Nanobody variants against a putative pterin-4-alpha-carbinolamine dehydratase

Target, a putative pterin-4-alpha-carbinolamine dehydratase from Acidobacteriota: MNGALNQLERIKLSEQQIKERLLAHPGWCVCEGSLRKRFAFANFAESLDFVNRVGAAAEAADHHPDIKFGWGFAEFELTTHDRGGITDFDLYLAGKIDALAASR

Starting nanobody, numbered sequentially along the chain: EVQLVESGGGVVQPGGSLRLSCAASGFTFSKYFMYWYRQAAGIERELIASIGLSGRPQYADSVKGRFTISRDNSENTMYLQMNSLRAEDTGLYYCVKGIGLNSVTIKGRAGFHWGQGTLVTVSS

Folding the sequences together gives this model.
């Protein structure tokens, strides 16, 4: 079931590697060593529902974004703190977040 | 202190049923999303069901149609009714508290709390 997670490495990616990988992750930007993306919603209930769906995926992967959310928005920030930068795990979760956004 | 206590696990034959309960305390239960996860040996934990504040459920494809999640906010309890059980349903089932009504900044895994789990064994 989580075979993709078993193939990921917790190795800090170079700026070049991140730039190339972000071609597959539209809307994510690199800000101070983290991936960041903001999503818009019609109201607070939709924001909370989306945050909980992302949180459930993060719990399953044992890798978590920092989250800021409120009425009509949710913003996710991904980095691997113990590696001091962005790893495959951050990009994996960015992809999961995008997939959850597409299915709403 | 947030506490989540699962119960109702046990040994059951294939095709059988079990009902799991999760007693919650230490937070305003009705204001939080709740989840059931399971973990089979050698496999990463799997989200199997979630329930929102209004009682709206979501299910993993592997359990849809066989499992029903529900919550009783007056009793601070979440349930998982498991029907038509299969050997692959064997595992440790966790109750998990999610994120609530208040607008927040969440750092890492803060805001998520796990119970100790209840063991479900499906074998003939």
């Amino acid at each position: 079931m989580n075979g993709a997670l078993n193939q990921l490495e917790r190795i800090k990616l170079s700026e070049q590697q991140i730039k190339e990988r972000l071609l597959a992750h539209p809307g994510w930007c690199v800000c101070e060593g983290s991936l960041r993306k903001r999503f818009a919603f019609a109201n607070f209930a939709e924001s909370l529902d989306f945050v909980n769906r992302v949180g459930a995926a993060a719990e399953a992967a044992d890798h978590h974004p920092d989250i800021k959310f409120g009425w009509g928005f949710a913003e996710f920030e991904l980095t691997t703190h113990d590696r001091g930068g962005i790893t495959d795990f951050d990009l994996y979760l960015a992809g999961k977040i995008d997939a959850l956004a597409a299915s709403r | 202190e947030v506490q989540l206590v699962e119960s109702g696990g046990g040994v059951v034959q294939p095709g059988g049923s079990l009902r799991l309960s999760c007693a919650a305390s230490g937070f305003t239960f009705s204001k939080y999303f709740m989840y059931w996860y399971r973990q089979a040996a050698g496999i990463e934990r799997e989200l199997i069901a979630s329930i929102g504040l209004s009682g709206r459920p979501q299910y993993a494809d592997s359990v849809k149609g066989r499992f029903t999640i529900s919550r009783d906010n007056s009793e601070n309890t979440m349930y998982l009714q498991m029907n038509s059980l299969r050997a692959e349903d064997t595992g440790l089932y966790y109750c998990v508290k999610g994120i609530g009504l208040n607008s927040v900044t969440i750092k890492g895994r803060a805001g998520f709390h796990w119970g100790q789990g209840t063991l479900v064994t499906v074998s003939s």

All structures and effects on binding below are a prediction model's estimates, and none was measured.

1. Phe112→Tyr, in the binder's CDR3. Predicted outcome: loss of affinity. In the starting design, the first incumbent, the phenyl ring lay against Gly55 and Glu59 on a target helix. With tyrosine, the binder could not be placed reliably. A glycine leaves the helix backbone exposed for a ring to cover, and the added hydroxyl may have been hard to accommodate there.

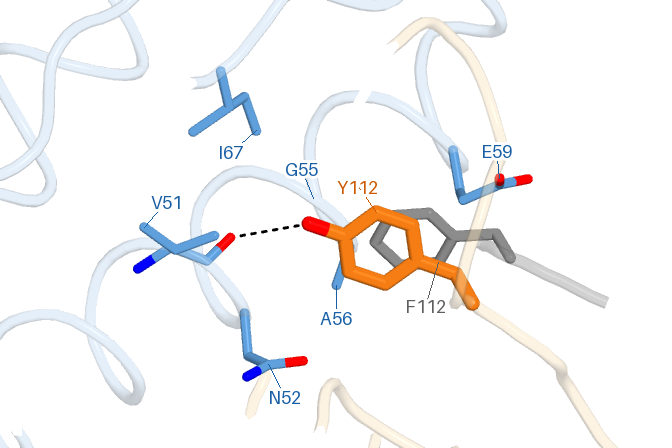
Binder Phe112→Tyr, with the old side chain gray, the new one orange, and target Val51, Asn52, Gly55, Ala56, Glu59 and Ile67 blue. The close-ups each come from a single predicted structure, whose polar contacts are dashed; the text goes by what most predictions agree on, which may be fewer bonds.

2. Predicted affinity for the Asn102→Trp variant went down. This CDR3 asparagine had no consistent contact with the target, and the variant gave no dependable model of the complex. No lost contact explained the result, though a bulky indole may have disturbed the shape of the loop.

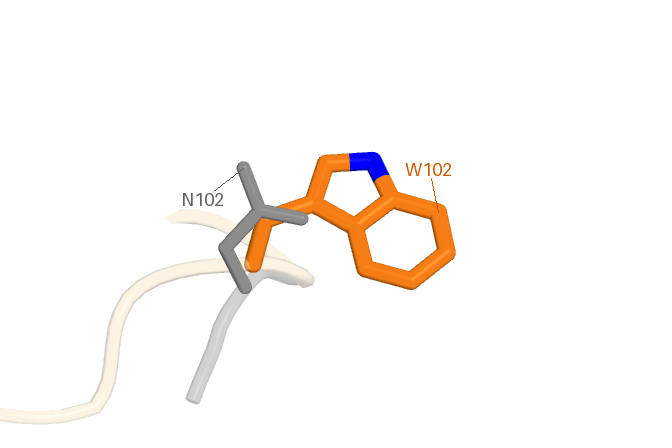
Binder Asn102→Trp, with no target residue near enough to be drawn.

3. Modelled binding after Gly100→Tyr was weaker. The glycine, also in CDR3, only grazed target Leu48 and Phe69, and the binding mode became uncertain with tyrosine. The loop may have needed either the small size of glycine or its unusual backbone freedom.

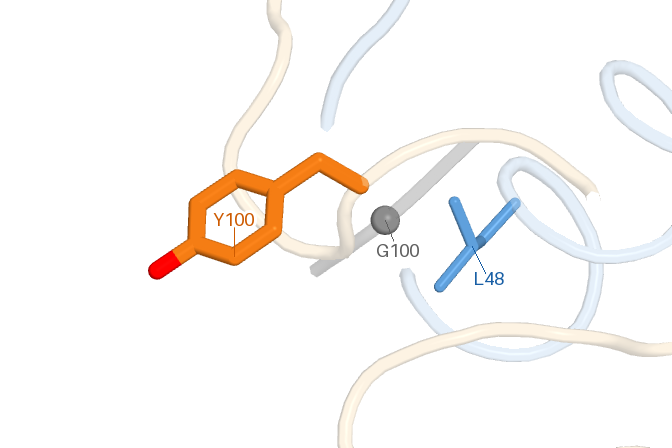
Binder Gly100→Tyr beside target Leu48.

4. When Phe33→Gln was introduced in CDR1, the predicted complex was weaker. Phenylalanine had rested on Leu48, Asp49 and Asn52 of the target helix, while the glutamine variant had no trustworthy placement. A flexible, polar amide was probably a poor substitute for a broad nonpolar face against the leucine.

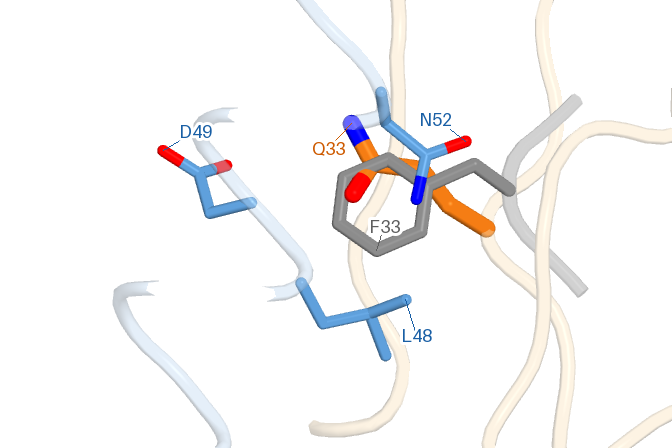
Binder Phe33→Gln with target Leu48, Asp49 and Asn52.

5. Phe112→Thr. Predicted outcome: loss of affinity. The swap removed the binder ring that covered target Gly55 and Glu59, and the resulting complex was too uncertain to assign new contacts. Threonine, short and branched close to the backbone, presumably could not span the same stretch of helix.

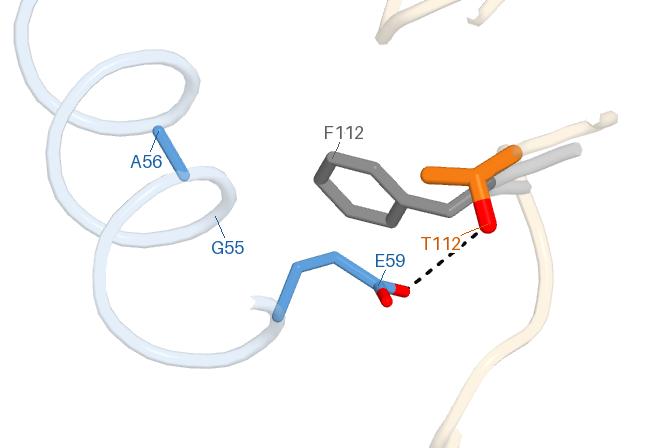
Binder Phe112→Thr with target Gly55, Ala56 and Glu59.

6. Computed affinity for the Gly100→Gln variant fell. Where glycine had brushed target Leu48 and Phe69, glutamine left the binder without a well-defined position. A slender, flexible side chain had now fared poorly here as well as a ring, suggesting that this part of CDR3 had little tolerance for added atoms.

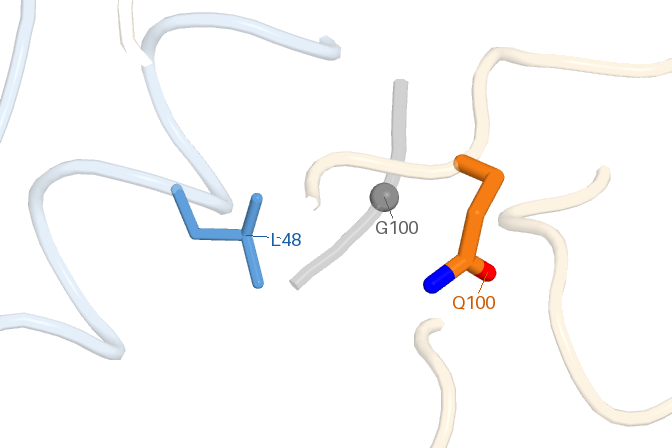
Binder Gly100→Gln beside target Leu48.

7. Binding after the paired swaps Phe33→His and Arg109→Ser was predicted to be weaker. Binder Phe33 had covered target Leu48, Asp49 and Asn52, while Arg109 in CDR3 had formed a salt bridge with target Asp62 and leaned on His64 in the same target loop. No reliable complex emerged. Histidine is smaller and more polar than phenylalanine, and serine lacks arginine's reach and charge, so either swap or both could have been responsible.

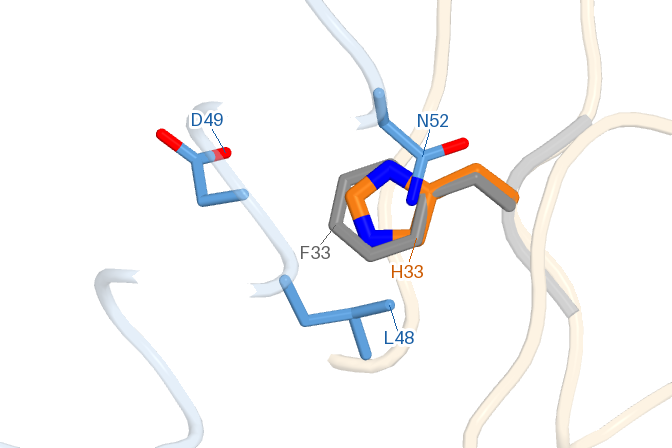
Binder Phe33→His with target Leu48, Asp49 and Asn52.

8. With Phe33→Lys, the modelled complex was weaker. Lysine could in principle have paired with target Asp49, but the binding mode was too doubtful to show any such pairing. Losing the ring over target Leu48 and Asn52 probably mattered more than gaining a charge. The starting design remained the incumbent.

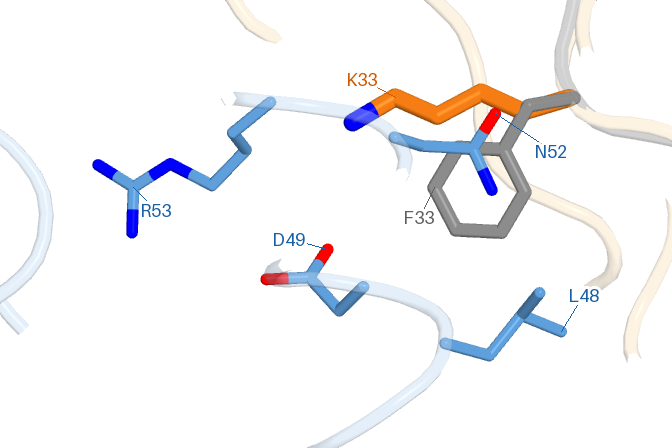
Binder Phe33→Lys, laid onto the earlier design's pose, with target Leu48, Asp49, Asn52 and Arg53.

9. Val104→Gly, in CDR3. Predicted outcome: a large gain of affinity. Both residues made a backbone-to-backbone hydrogen bond with Phe69 on a target strand. Elsewhere, binder Ile99 gained packing against target Asn52, while binder Tyr35 and Tyr37 lost their packing on target Ala56 and Glu59, respectively, and binder Arg45 lost its salt bridge to target Asp62. These contacts alone did not explain the gain, but glycine may have let the loop meet the strand with less strain. This variant became the incumbent.

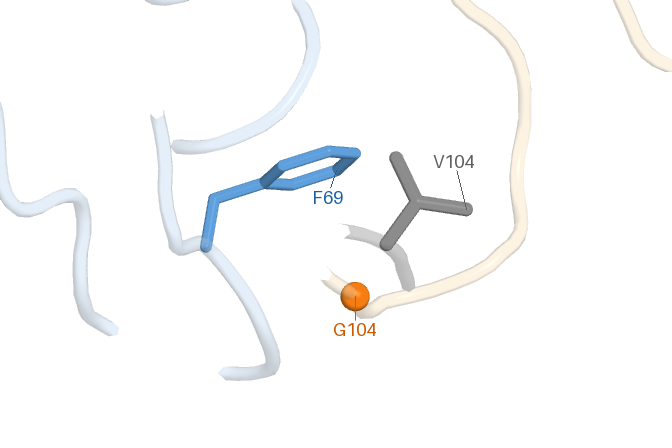
Binder Val104→Gly beside target Phe69.

10. Predicted affinity for the Leu101→Ala variant went up. Leucine at this CDR3 position had touched Phe44, on a helical part of the target, and alanine still did. A methyl group was apparently enough for this nonpolar contact, and the longer side chain may have crowded it. The swap was carried forward.

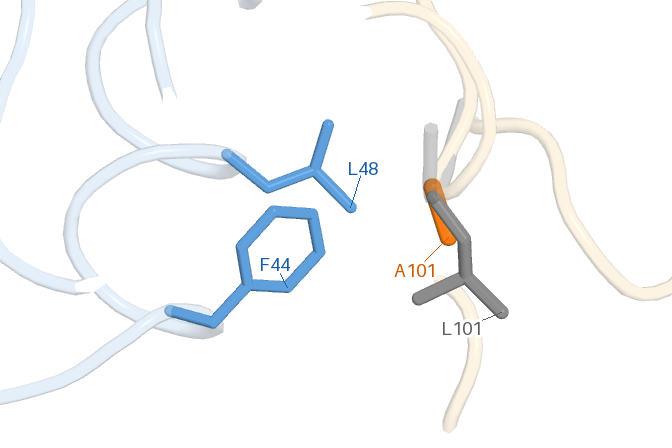
Binder Leu101→Ala with target Phe44 and Leu48.

11. Computed binding after Thr105→Arg was weaker. The CDR3 threonine had made only glancing contact with Ile67 and Lys68 on the target strand. Arginine lay against that lysine and brought two positive charges close together. Their repulsion probably outweighed the added packing, and the incumbent kept threonine.

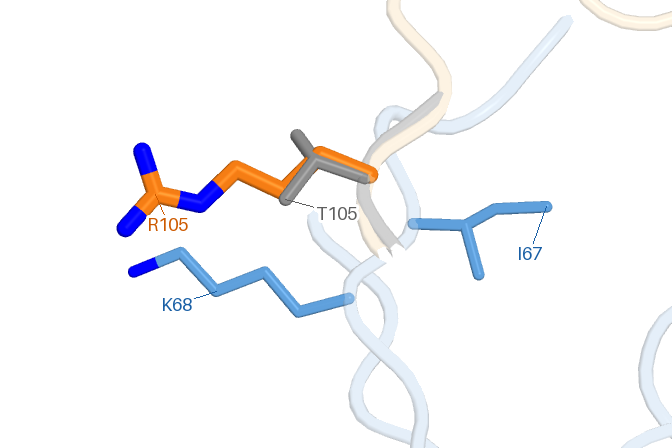
Binder Thr105→Arg with target Ile67 and Lys68.

12. When Ile99→Lys was introduced in CDR3, the predicted complex was far weaker. Isoleucine had nestled against target Val51, Asn52 and Phe69, bridging helix and strand. Lysine kept the backbone hydrogen bond and packing with Asn52 but lost both hydrophobic partners. The binder also shifted, losing the contacts of its Leu53 with target Leu48 and its Ala101 with target Phe44, along with the hydrogen bond from its Trp114 to target Glu59. A charge in this nonpolar site likely unsettled the wider interface.

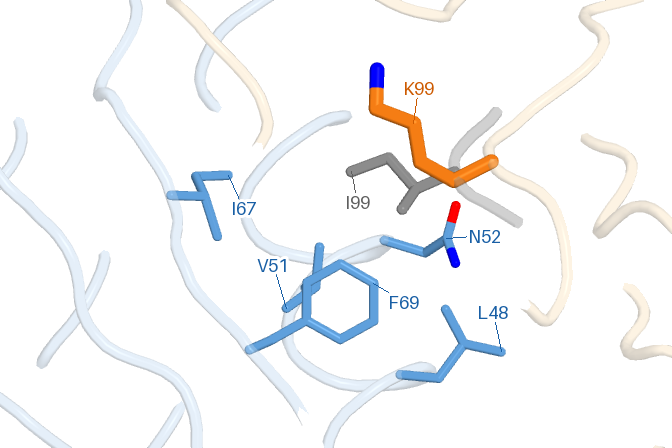
Binder Ile99→Lys among target Leu48, Val51, Asn52, Ile67 and Phe69.

13. Ile106→Leu, in CDR3. Predicted outcome: loss of affinity. The main-chain hydrogen bond with target Ile67 survived and leucine added contact with target Phe69, but binder Ala101 came away from target Phe44. Moving the branch point of the side chain may have repositioned the loop at a cost greater than the new contact repaid.

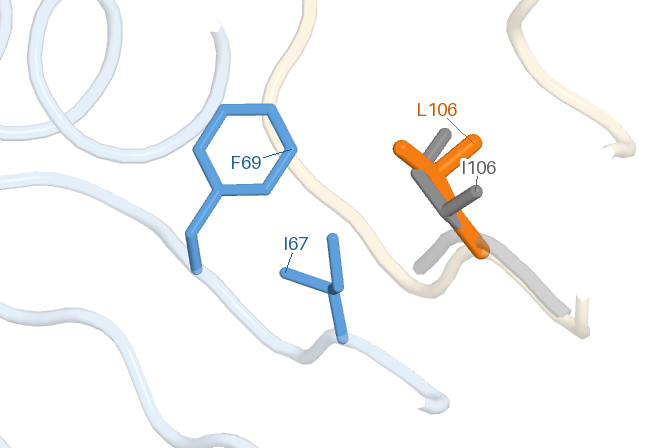
Binder Ile106→Leu with target Ile67 and Phe69.

14. Expected affinity for the Phe112→His variant went down. In the incumbent, phenylalanine covered target Gly55, Ala56 and Glu59. Histidine stayed on Gly55 and Glu59 and hydrogen-bonded to the latter, but no longer touched Ala56, whose backbone gained a hydrogen bond from binder Tyr37. Binder Ala101 lost target Phe44, and binder Lys107 lost a salt bridge with target Asp66. The new polar bonds apparently did not make up for these losses.

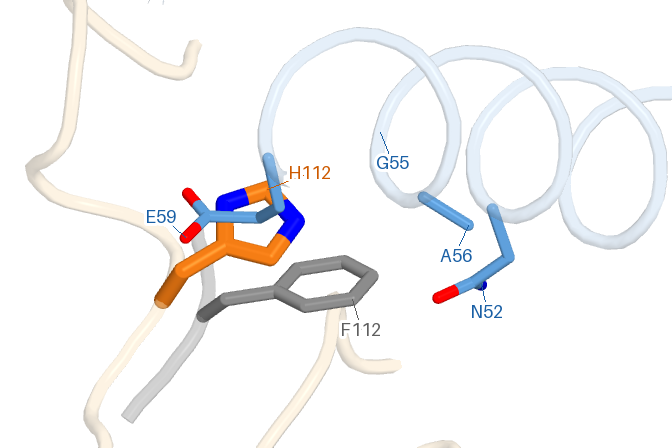
Binder Phe112→His with target Asn52, Gly55, Ala56 and Glu59.

15. Modelled binding after Gly52→Asn in CDR2 together with Asn102→Gly in CDR3 was stronger. Neither binder position held a lasting contact with the target before or after, so the contacts offered no explanation. An effect on loop shape was possible, but the gain could not be assigned to either swap alone. Both entered the incumbent.

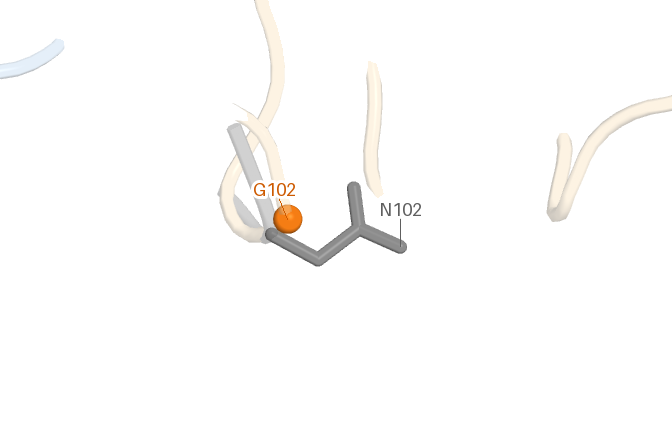
Binder Asn102→Gly, with no target residue close enough to be shown.

16. With Gly108→Ser in CDR3, the computed complex was weaker. The backbone hydrogen bond to target Asp66 was present with either residue, leaving the loss unexplained by contacts. The binder may have adopted a backbone geometry here that glycine reaches more easily than serine.

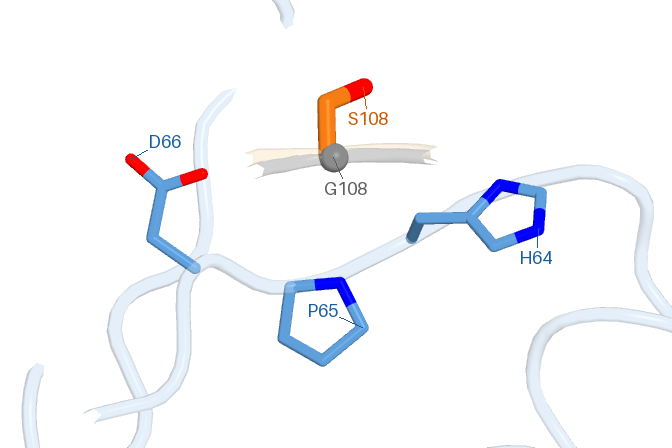
Binder Gly108→Ser with target His64, Pro65 and Asp66.

17. Phe112→Trp. Predicted outcome: a large loss of affinity. Tryptophan lay on the same target residues as phenylalanine, Gly55, Ala56 and Glu59, so no missing partner accounted for the drop. Taken with the tyrosine, threonine and histidine variants, the result suggested a site closely matched to the size and nonpolar character of a plain phenyl ring.

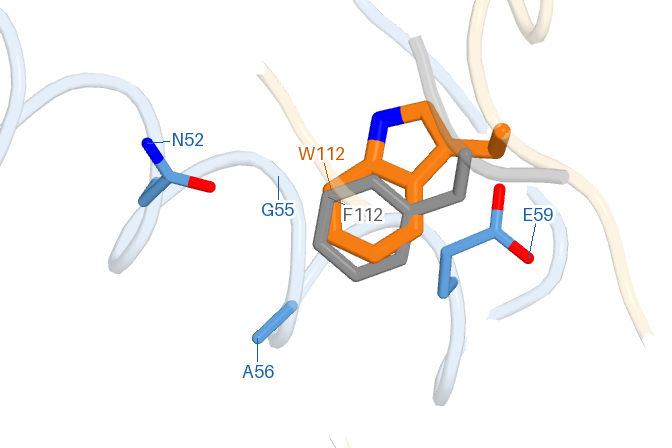
Binder Phe112→Trp with target Asn52, Gly55, Ala56 and Glu59.

18. Predicted affinity for the Gln58→Leu variant stayed about the same. Both side chains at this CDR2 position only skimmed target Arg53, which may be why polarity mattered little. Binder Arg45, in the framework, gained a hydrogen bond to the backbone of target Glu59 without clear benefit. The swap was not kept.

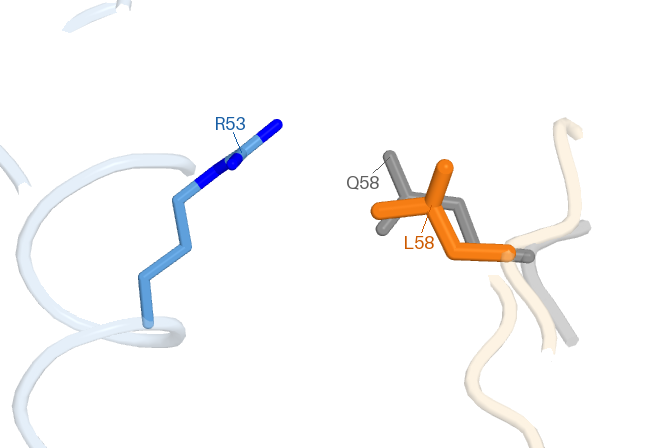
Binder Gln58→Leu beside target Arg53.

19. Binding after Ser103→Asp in CDR3 was predicted to be stronger. Serine and aspartate both sat against target Phe69, and no new salt bridge appeared, so the contacts did not reveal the cause. Aspartate often suits tight turns and may have steadied this one between its flanking glycines. The variant became the incumbent.

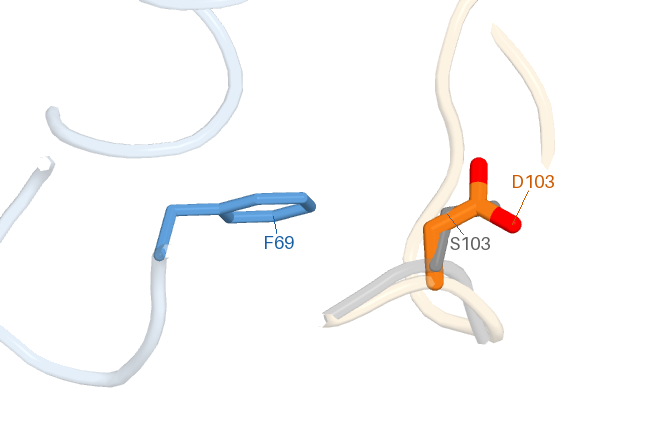
Binder Ser103→Asp beside target Phe69.

The best design overall was variant 19, which carried Gly52→Asn, Leu101→Ala, Asn102→Gly, Ser103→Asp and Val104→Gly. It was predicted to bind far better than the starting design, and its interface was modelled with confidence.

Final sequence: EVQLVESGGGVVQPGGSLRLSCAASGFTFSKYFMYWYRQAAGIERELIASINLSGRPQYADSVKGRFTISRDNSENTMYLQMNSLRAEDTGLYYCVKGIGAGDGTIKGRAGFHWGQGTLVTVSS

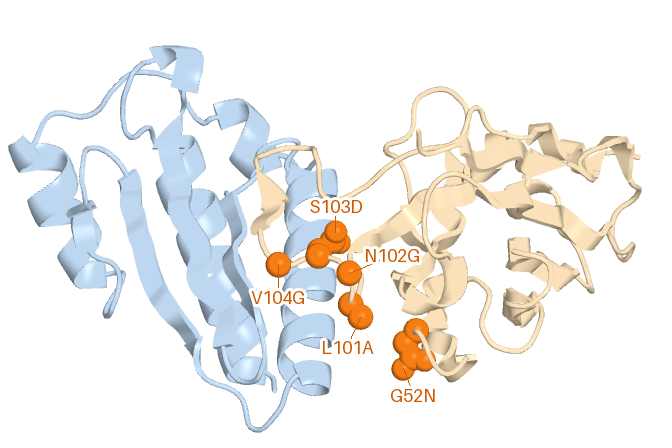
The whole final complex, with the target pale blue, the binder pale orange and the side chains that differ from the start as orange spheres.

Against this target, the predictions favored nonpolar binder side chains along the helix: Phe33 over target Leu48, Asp49 and Asn52, Ile99 between target Val51 and Phe69, and Phe112 over target Gly55, Ala56 and Glu59. The target strand was held largely through the binder's backbone, with Gly104, Ile106 and Gly108 hydrogen-bonded to target Phe69, Ile67 and Asp66, respectively. Polar links from binder Tyr35, Arg109 and Trp114 to target Asn52, Asp62 and Glu59 accompanied this core, though none of these three binder residues was swapped alone.

Within CDR3, the predictions favored small residues from position 100 to 104, with glycine at 100 and 104, alanine at 101 and aspartate at 103. Glycine at 102 was supported only in combination with binder Asn52. They argued against bulk at 100 or 102, positive charge at 99 or at 105 beside target Lys68, and even modest swaps such as leucine at 106 or serine at 108. At binder positions 33 and 112, they preferred phenylalanine to every replacement tried.